User: The target is secondary thiamine-phosphate synthase enzyme, or possibly one domain of it.

Target sequence: MREFEINTPAEGFIDITDLVAAAVEAAAVQQGLCQIFVPHTTAAVTINENADPDVVRDMLAALAEMAPRLPYRHREGNSLAHVKSSLLGCSVTVPIVAGRLWLGRWQGIYFCEFDGPRRRKFVVNIVGA

Starting binder: GRELSPEERLQRAAQRKVAKEKRLEFQDELRKAPPRKGETFEEFFDRIAREEKEKAKREGIDFAPIEADLRERMKKNPLQKEVFIAAHAARQV

Predicted complex (target, then binder):
């Protein structure tokens, strides 16, 4: 298991693909699974296109529509962040093939911040086959 | 700034996809290309970058921003650079 810390904006997606890919290659596991886990209830992790930045812009706009304003009871006032966190989820898994992440050509791994700016953690778990 | 037209947005997205593809190819060459006797990693990197630049030029692609992007990525993520160094060192055998 390898733990990472990053500084996050108030809201946004941070491309962590390079960090995860380097960790996988350094582990020297030829075949297996790589899990990325976000141990936060107001952040998430997801896989999507990281070539055109408008994809993330559109996703943030759509997520804002999917997490409606309601008379939420949570006293911290960040219920929208909790909803968005659950919509995307707190983990993704990517195959490891020939010692590397097996990602599609356009796929990247995003750490998703919904209640920042913060110092956040994510973990990379590597399981050999 | 001005809003891009739908056609301009499409072309910009396509250019970014081409740039990503060339960067990934460059990274693959750094992992697998055979070293030369006595070549340091920095000399190796510069040689592969020159070779990729010549290939890109024949395709009408400006490689300079792609090389600069990878150098910046390695600066921000030293582990990525260490992976390329280790791969180069392993092939010296």
């Amino acid at each position: 298991m390898r733990e990472f810390e990053i500084n996050t904006p108030a809201e946004g997606f941070i491309d962590i693909t390079d960090l995860v890919a380097a960790a996988v290659e350094a582990a020297a596991v030829q075949q297996g699974l790589c899990q990325i886990f976000v141990p936060h209830t107001t952040a998430a992790v997801t896989i999507n296109e990281n070539a055109d930045p408008d994809v993330v812009r559109d996703m943030l706009a759509a997520l804002a529509e999917m997490a409606p304003r309601l008379p939420y009871r949570h006293r911290e006032g960040n219920s929208l962040a909790h909803v968005k966190s659950s919509l995307l989820g707190c983990s993704v898994t990517v195959p490891i093939v020939a010692g590397r992440l097996w990602l599609g050509r356009w796929q990247g791994i995003y750490f998703c911040e919904f209640d920042g700016p913060r110092r956040r953690k994510f973990v990379v778990n590597i399981v050999g086959a | 700034g001005r809003e891009l037209s739908p056609e301009e947005r499409l072309q910009r997205a396509a250019q970014r996809k081409v740039a990503k593809e060339k960067r990934l190819e460059f990274q693959d060459e750094l992992r697998k290309a055979p070293p030369r006797k006595g070549e340091t990693f920095e000399e190796f990197f510069d040689r592969i970058a020159r070779e990729e630049k010549e290939k890109a030029k024949r395709e009408g692609i400006d490689f300079a921003p792609i090389e600069a992007d990878l150098r910046e990525r390695m600066k921000k993520n030293p582990l990525q650079k260490e992976v390329f160094i280790a791969a180069h060192a392993a092939r010296q055998v």

Advisor: All structures and outcomes discussed here come from prediction, and none from measurement.

User: What does R12K do to the binder?

Advisor: Computed binding is essentially unchanged. Arg12, in the binder's first helix, forms a salt bridge with the target's Asp54, while the shorter lysine holds no lasting contact. That bridge appears dispensable, and the starting binder remains the working design.

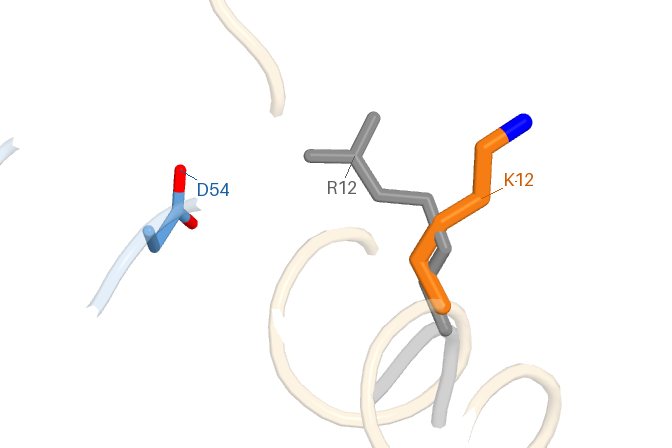
R12K beside target Asp54, with the old side chain in gray, the new one in orange and target residues in blue. Here and below, any dashes link polar atoms that lie close in one sampled model; the text goes by what most predictions agree on, which may be fewer bonds.

User: What about E21Y, D28W and Q80M together?

Advisor: They are predicted to weaken binding greatly and are dropped. Originally, Glu21 lies against the target's Trp106 and pairs with its Arg105, Asp28 pairs with target Arg100, and Gln80, in the fourth helix, rests on target Asp18. The variant has no reliable placement. Losing acids that face arginines could matter, but no single mutation can be blamed.

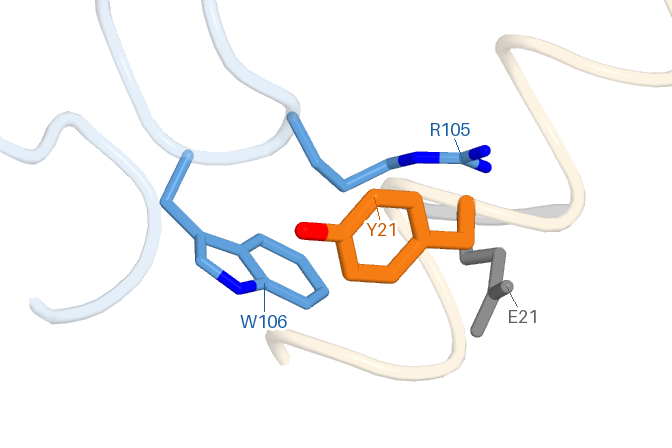
E21Y near target Arg105 and Trp106, with the variant laid onto the earlier design's pose.

User: And K17P?

Advisor: Computed binding falls steeply, so Lys17 stays. It forms a salt bridge with the target's Glu49 and leans on its Trp106. Proline can make no such bridge and, lacking a backbone amide hydrogen, probably disrupts the first helix. No dependable binding arrangement emerges.

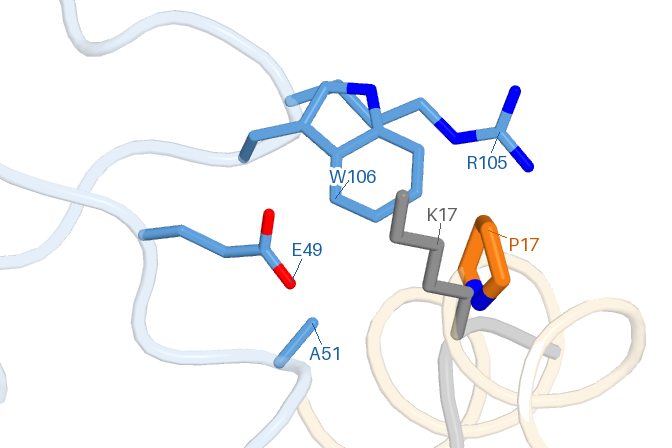
K17P with target Glu49, Ala51, Arg105 and Trp106.

User: How does the combination of E21S, L24N and R31Y fare?

Advisor: It is expected to be a much weaker binder and is set aside. Along the first helix, it removes Glu21's pairing with target Arg105, changes Leu24, which only grazes that arginine, and replaces Arg31, which bridges to target Glu25 and lies against target Arg100. The variant's position is uncertain, and the effects cannot be separated.

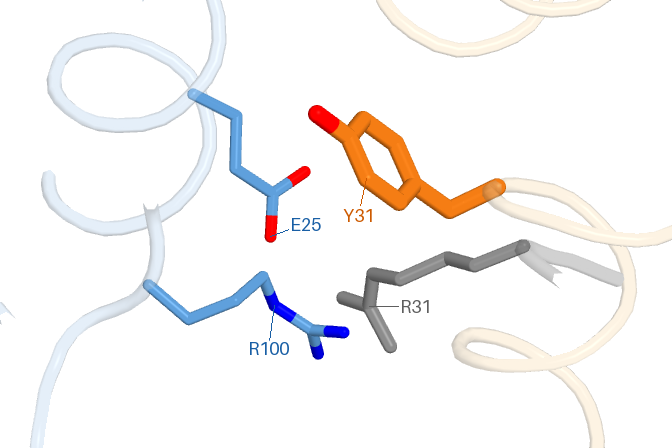
R31Y beside target Glu25 and Arg100.

User: What does R31P do alone?

Advisor: It is predicted to destabilize the complex severely, so Arg31 stays. Proline cannot pair with the target's Glu25 and may also kink the binder's helix. With no trustworthy pose, either explanation is possible.

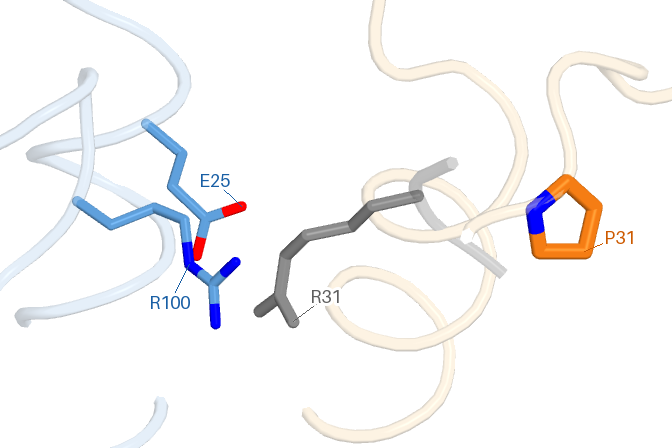
R31P near target Glu25 and Arg100, with the variant laid onto the earlier design's pose.

User: Suppose the mutations are E21K, R23Y and D28K.

Advisor: Computed binding goes down, and the working design stands. Lysines replace the acids that pair with the target's Arg105 and Arg100, and tyrosine replaces Arg23, which only brushes target Asp18. Charge repulsion is a plausible cause, but the mutations come together and the variant cannot be placed reliably.

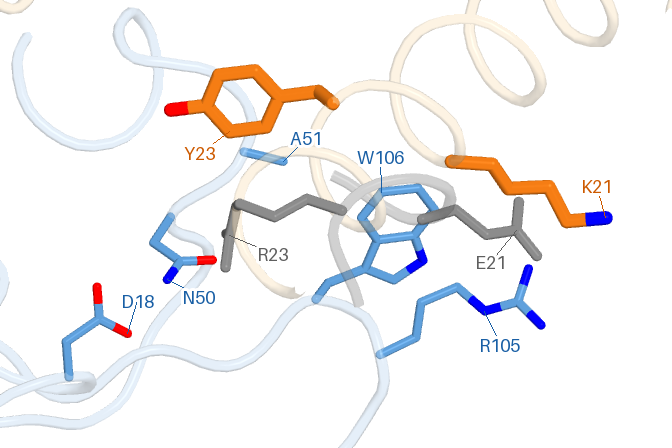
E21K and R23Y with target Asp18, Asn50, Ala51, Arg105 and Trp106.

User: What happens with R16Y?

Advisor: It is predicted to strengthen binding and enters the working design. Arg16, in the first helix, lies against the target's Ala51 and Pro53. Tyrosine keeps those contacts and adds target Asp52, so a flat ring may cover this stretch better than a flexible, charged chain. The binder's Lys20 also gains contact with target Ala51, and its Gln80 a hydrogen bond to target Asp18.

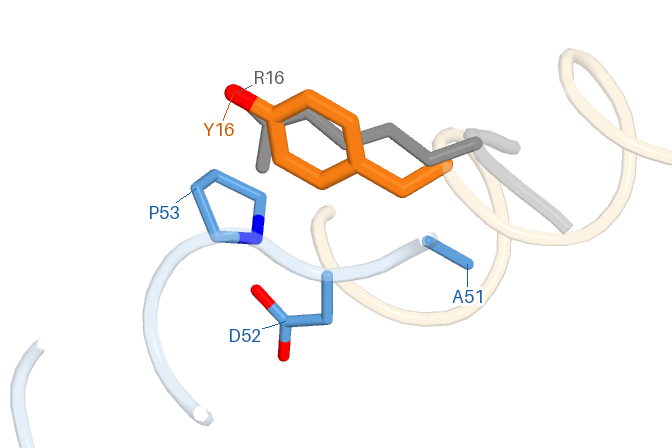
R16Y with target Ala51, Asp52 and Pro53.

User: How about R31E, L79H and Q80A?

Advisor: This variant is far inferior by the predicted score and is discarded. Glu31 pairs with the target's Arg100 but sits near its like-charged Glu25, reversing Arg31's situation. In the fourth helix, His79 trades leucine's packing on target Ala22 and Ala23 for a hydrogen bond to target Arg2. Ala80 gives up glutamine's hydrogen bond and packing with target Asp18. The new polar contacts seem not to repay the combined losses.

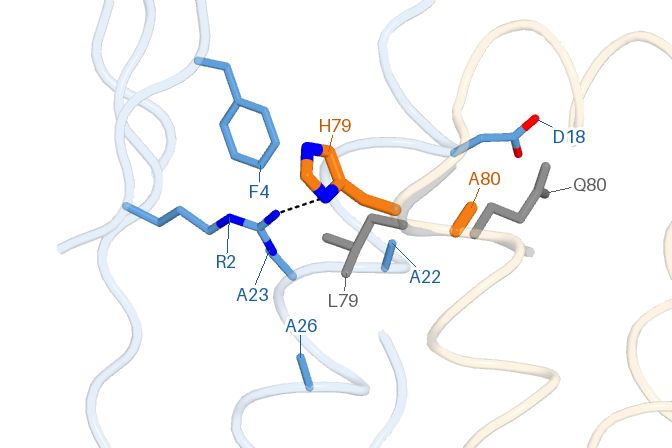
L79H and Q80A with target Arg2, Phe4, Asp18, Ala22, Ala23 and Ala26.

User: What does Q11R do?

Advisor: Computed binding stays about level, and the mutation is not kept. Neither side chain at this first-helix position holds a contact with the target. The neighboring Arg12 regains its bridge to target Asp54, again with little apparent consequence.

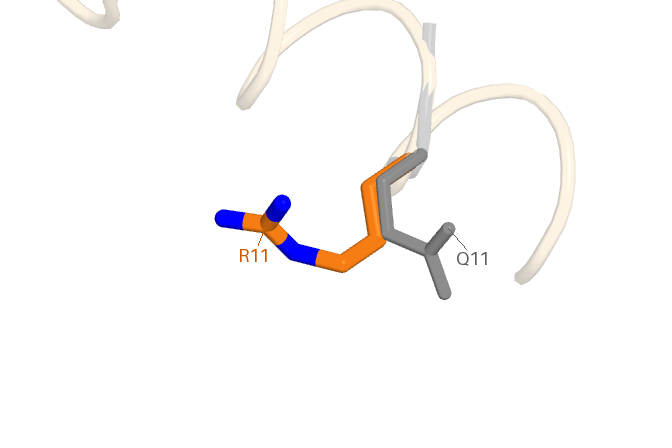
Q11R, with no target residue close enough to draw.

User: And K20R with E21I and Q27A?

Advisor: A much weaker binder is expected, with no credible pose, so all are left behind. Lys20 hydrogen-bonds to the target's Asn50 and the backbone of its Arg105, Trp106 and Gln107, while lying against its Ala51 and Trp106. Arginine's broader tip might not fit there. However, Glu21's contact with target Arg105 and Gln27's faint one with target Asp18 are altered too, so the cause is unresolved.

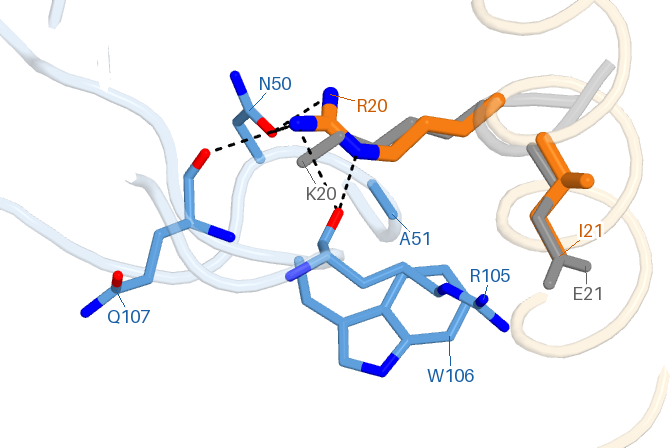
K20R and E21I with target Asn50, Ala51, Arg105, Trp106 and Gln107.

User: What is the effect of E52Q?

Advisor: Predicted binding hardly moves, and the working design is retained. The binder's position 52, in its second helix, has no lasting target contact with either residue. Gln80's hydrogen bond to target Asp18 disappears at no evident cost.

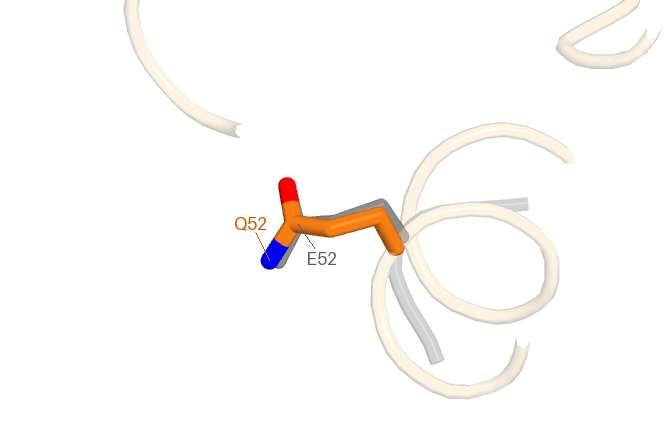
E52Q, with no target residue within drawing range.

User: What about K17R?

Advisor: It is about equal by the predicted score and is not adopted. In the working design, Lys17 rests on the target's Trp106. Arginine does too, and also touches target Ala51 and bridges to target Glu49, while Gln80 loses its hydrogen bond. Either long, basic residue seems to suit position 17.

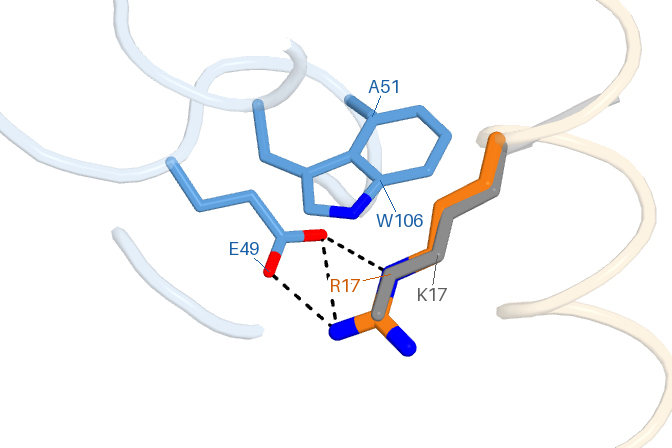
K17R with target Glu49, Ala51 and Trp106.

User: And K20E?

Advisor: Computed binding drops sharply, leaving no reliable pose, so Lys20 stays. Its amine donates hydrogen bonds to the target's Asn50 and the backbone from Arg105 to Gln107. Glutamate is shorter, negative and unable to donate them. This single mutation suggests that the lysine anchors the interface.

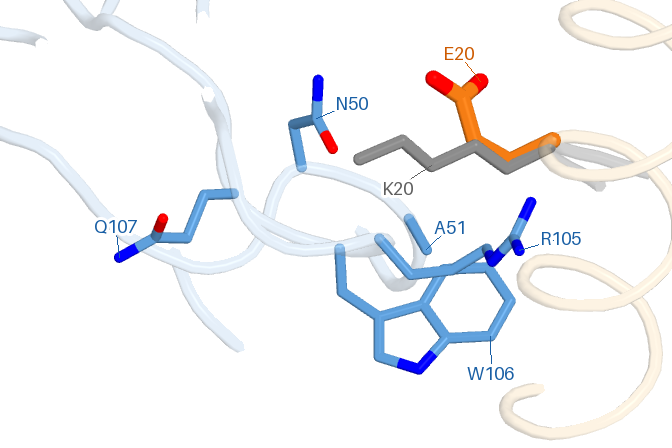
K20E with target Asn50, Ala51, Arg105, Trp106 and Gln107.

User: How does N77D fare?

Advisor: It is predicted to weaken binding and is dropped. Asn77, in a binder loop, touches the target's Leu19 and hydrogen-bonds to the backbone of its Asp18. Aspartate keeps the Leu19 contact but bonds to that residue's backbone instead. Gln80's hydrogen bond goes, while Arg12's bridge returns. A negative charge may be unwelcome between an acid and a hydrophobic residue.

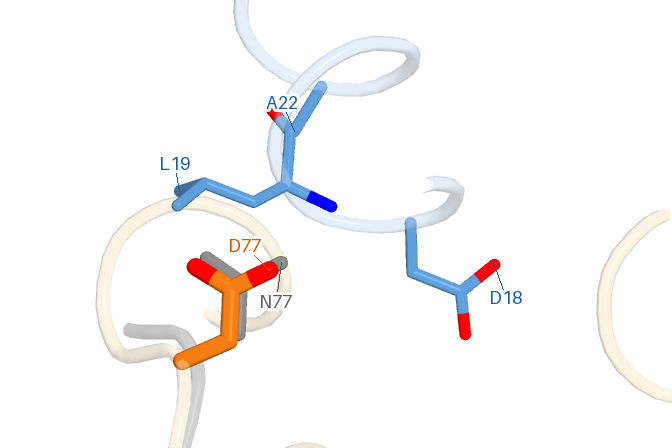
N77D with target Asp18, Leu19 and Ala22.

User: What does L24W do?

Advisor: The complex is predicted to be less stable, so Leu24 stays. Leucine only grazes the target's Arg105, and tryptophan merely skims that residue and target Leu103, Gly104 and Gln107. Arg12's bridge returns, but Glu21 loses its contact with target Arg105. The ring may disturb its neighbors without finding a snug place itself.

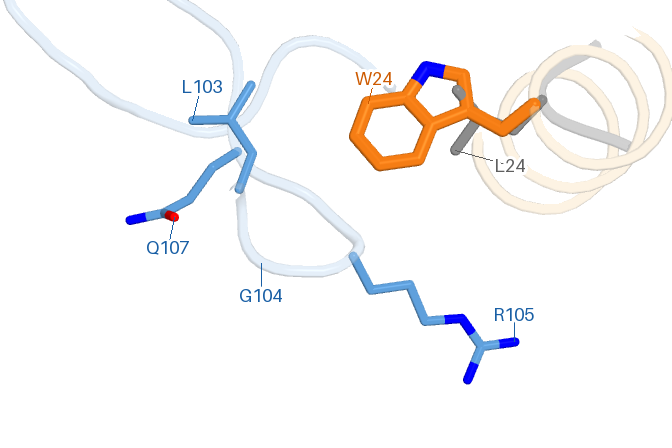
L24W with target Leu103, Gly104, Arg105 and Gln107.

User: And L79K?

Advisor: Computed binding is much the same, and the mutation is not carried forward. Lysine gives up leucine's packing on the target's Ala22 and Ala23 and sits near its like-charged Arg2. The binder's Glu21 and Gln80 also lose their Arg105 contact and Asp18 hydrogen bond, respectively. The contacts do not explain this tolerance.

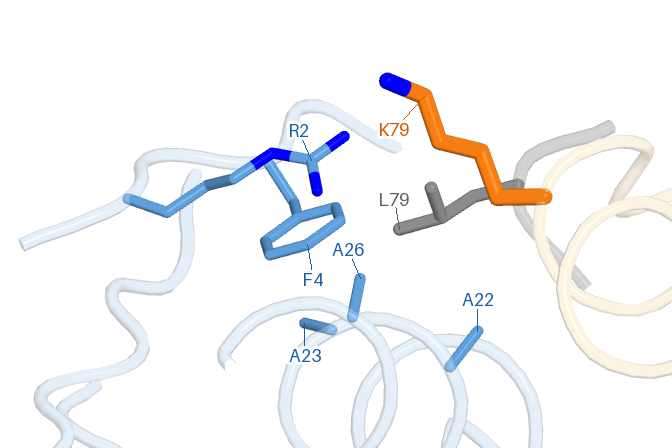
L79K with target Arg2, Phe4, Ala22, Ala23 and Ala26.

User: What about Q80M by itself?

Advisor: Computed binding goes up, and Met80 joins the working design. Glutamine both touches and hydrogen-bonds to the target's Asp18, whereas methionine only touches it. A flexible nonpolar chain may be easier to bury against this target helix. The result also suggests that E21Y, D28W or both caused the loss in the second round, although the background differs.

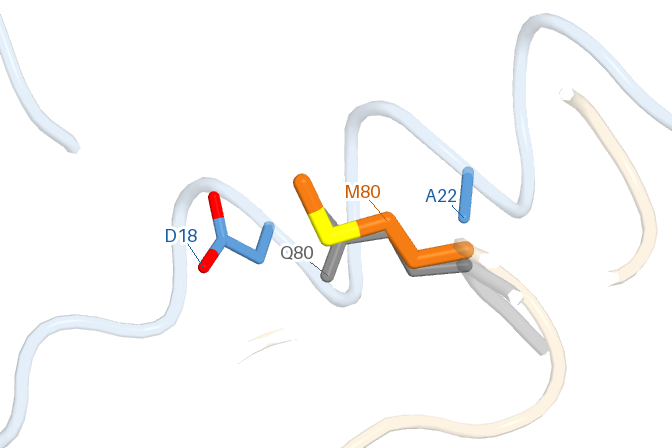
Q80M with target Asp18 and Ala22.

User: What happens with I66V, N77W and V83N?

Advisor: The variant is expected to be a stronger binder and becomes the working design. Trp77 loses asparagine's backbone hydrogen bond but spreads over the target's Ile6, Asp18 and Leu19. Asn83 exchanges valine's packing on target Ala22 and Glu25 for a hydrogen bond to Ala22's backbone. Position 66, in the third helix, has no lasting target contact either way.

Elsewhere, the binder's Arg23 pairs with target Asp18 and its Glu21 touches target Trp106, while Lys17's intermittent bridge to target Glu49 is lost. Covering hydrophobic surface with tryptophan is a plausible reason for the gain, but no mutation is isolated.

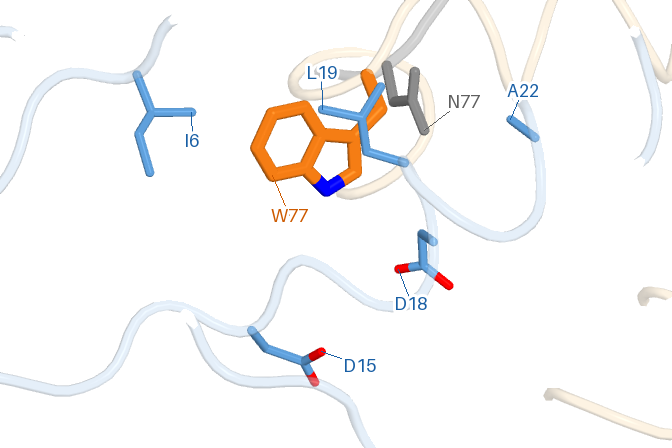
N77W with target Ile6, Asp15, Asp18, Leu19 and Ala22.

User: Which design is best overall, and what does this target want?

Advisor: The design carrying R16Y, I66V, N77W, Q80M and V83N is best. It is predicted to bind far better than the start, with a confidently modelled interface.

Final sequence: GRELSPEERLQRAAQYKVAKEKRLEFQDELRKAPPRKGETFEEFFDRIAREEKEKAKREGIDFAPVEADLRERMKKWPLMKENFIAAHAARQV

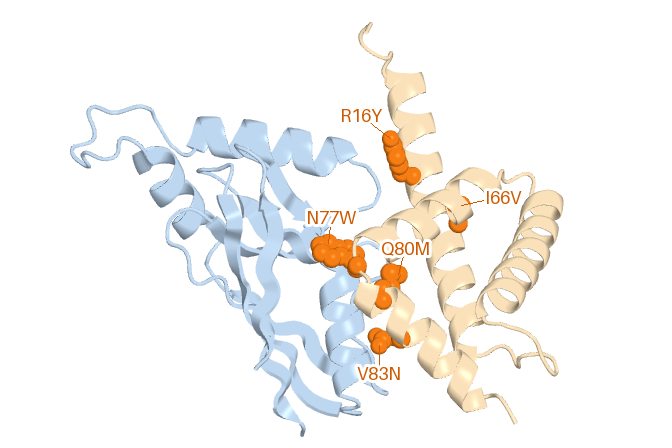
The whole final complex, with the target in pale blue, the binder in pale orange and side chains that differ from the start as orange spheres.

The predictions favor an intact first helix with Lys20 bonding to the target's Asn50 and the backbone from Arg105 to Gln107. Nearby, they favor tyrosine at binder position 16, over target Ala51 to Pro53, and lysine or arginine at 17, against target Trp106. The binder's Glu21, Asp28 and Arg31 seem worth keeping opposite target Arg105, Arg100 and Glu25, though that evidence comes from combined mutations or a proline.

Around target Asp18, they favor methionine at binder position 80 and, with the support only of a combination, tryptophan at 77 and asparagine at 83. The binder's Arg23 and Arg73 pair with that aspartate in the final model. Binder positions 11, 12, 52 and 79 tolerate the substitutions tried. The predictions argue against proline within the first helix, an acid at 20 or 77, and tryptophan at 24.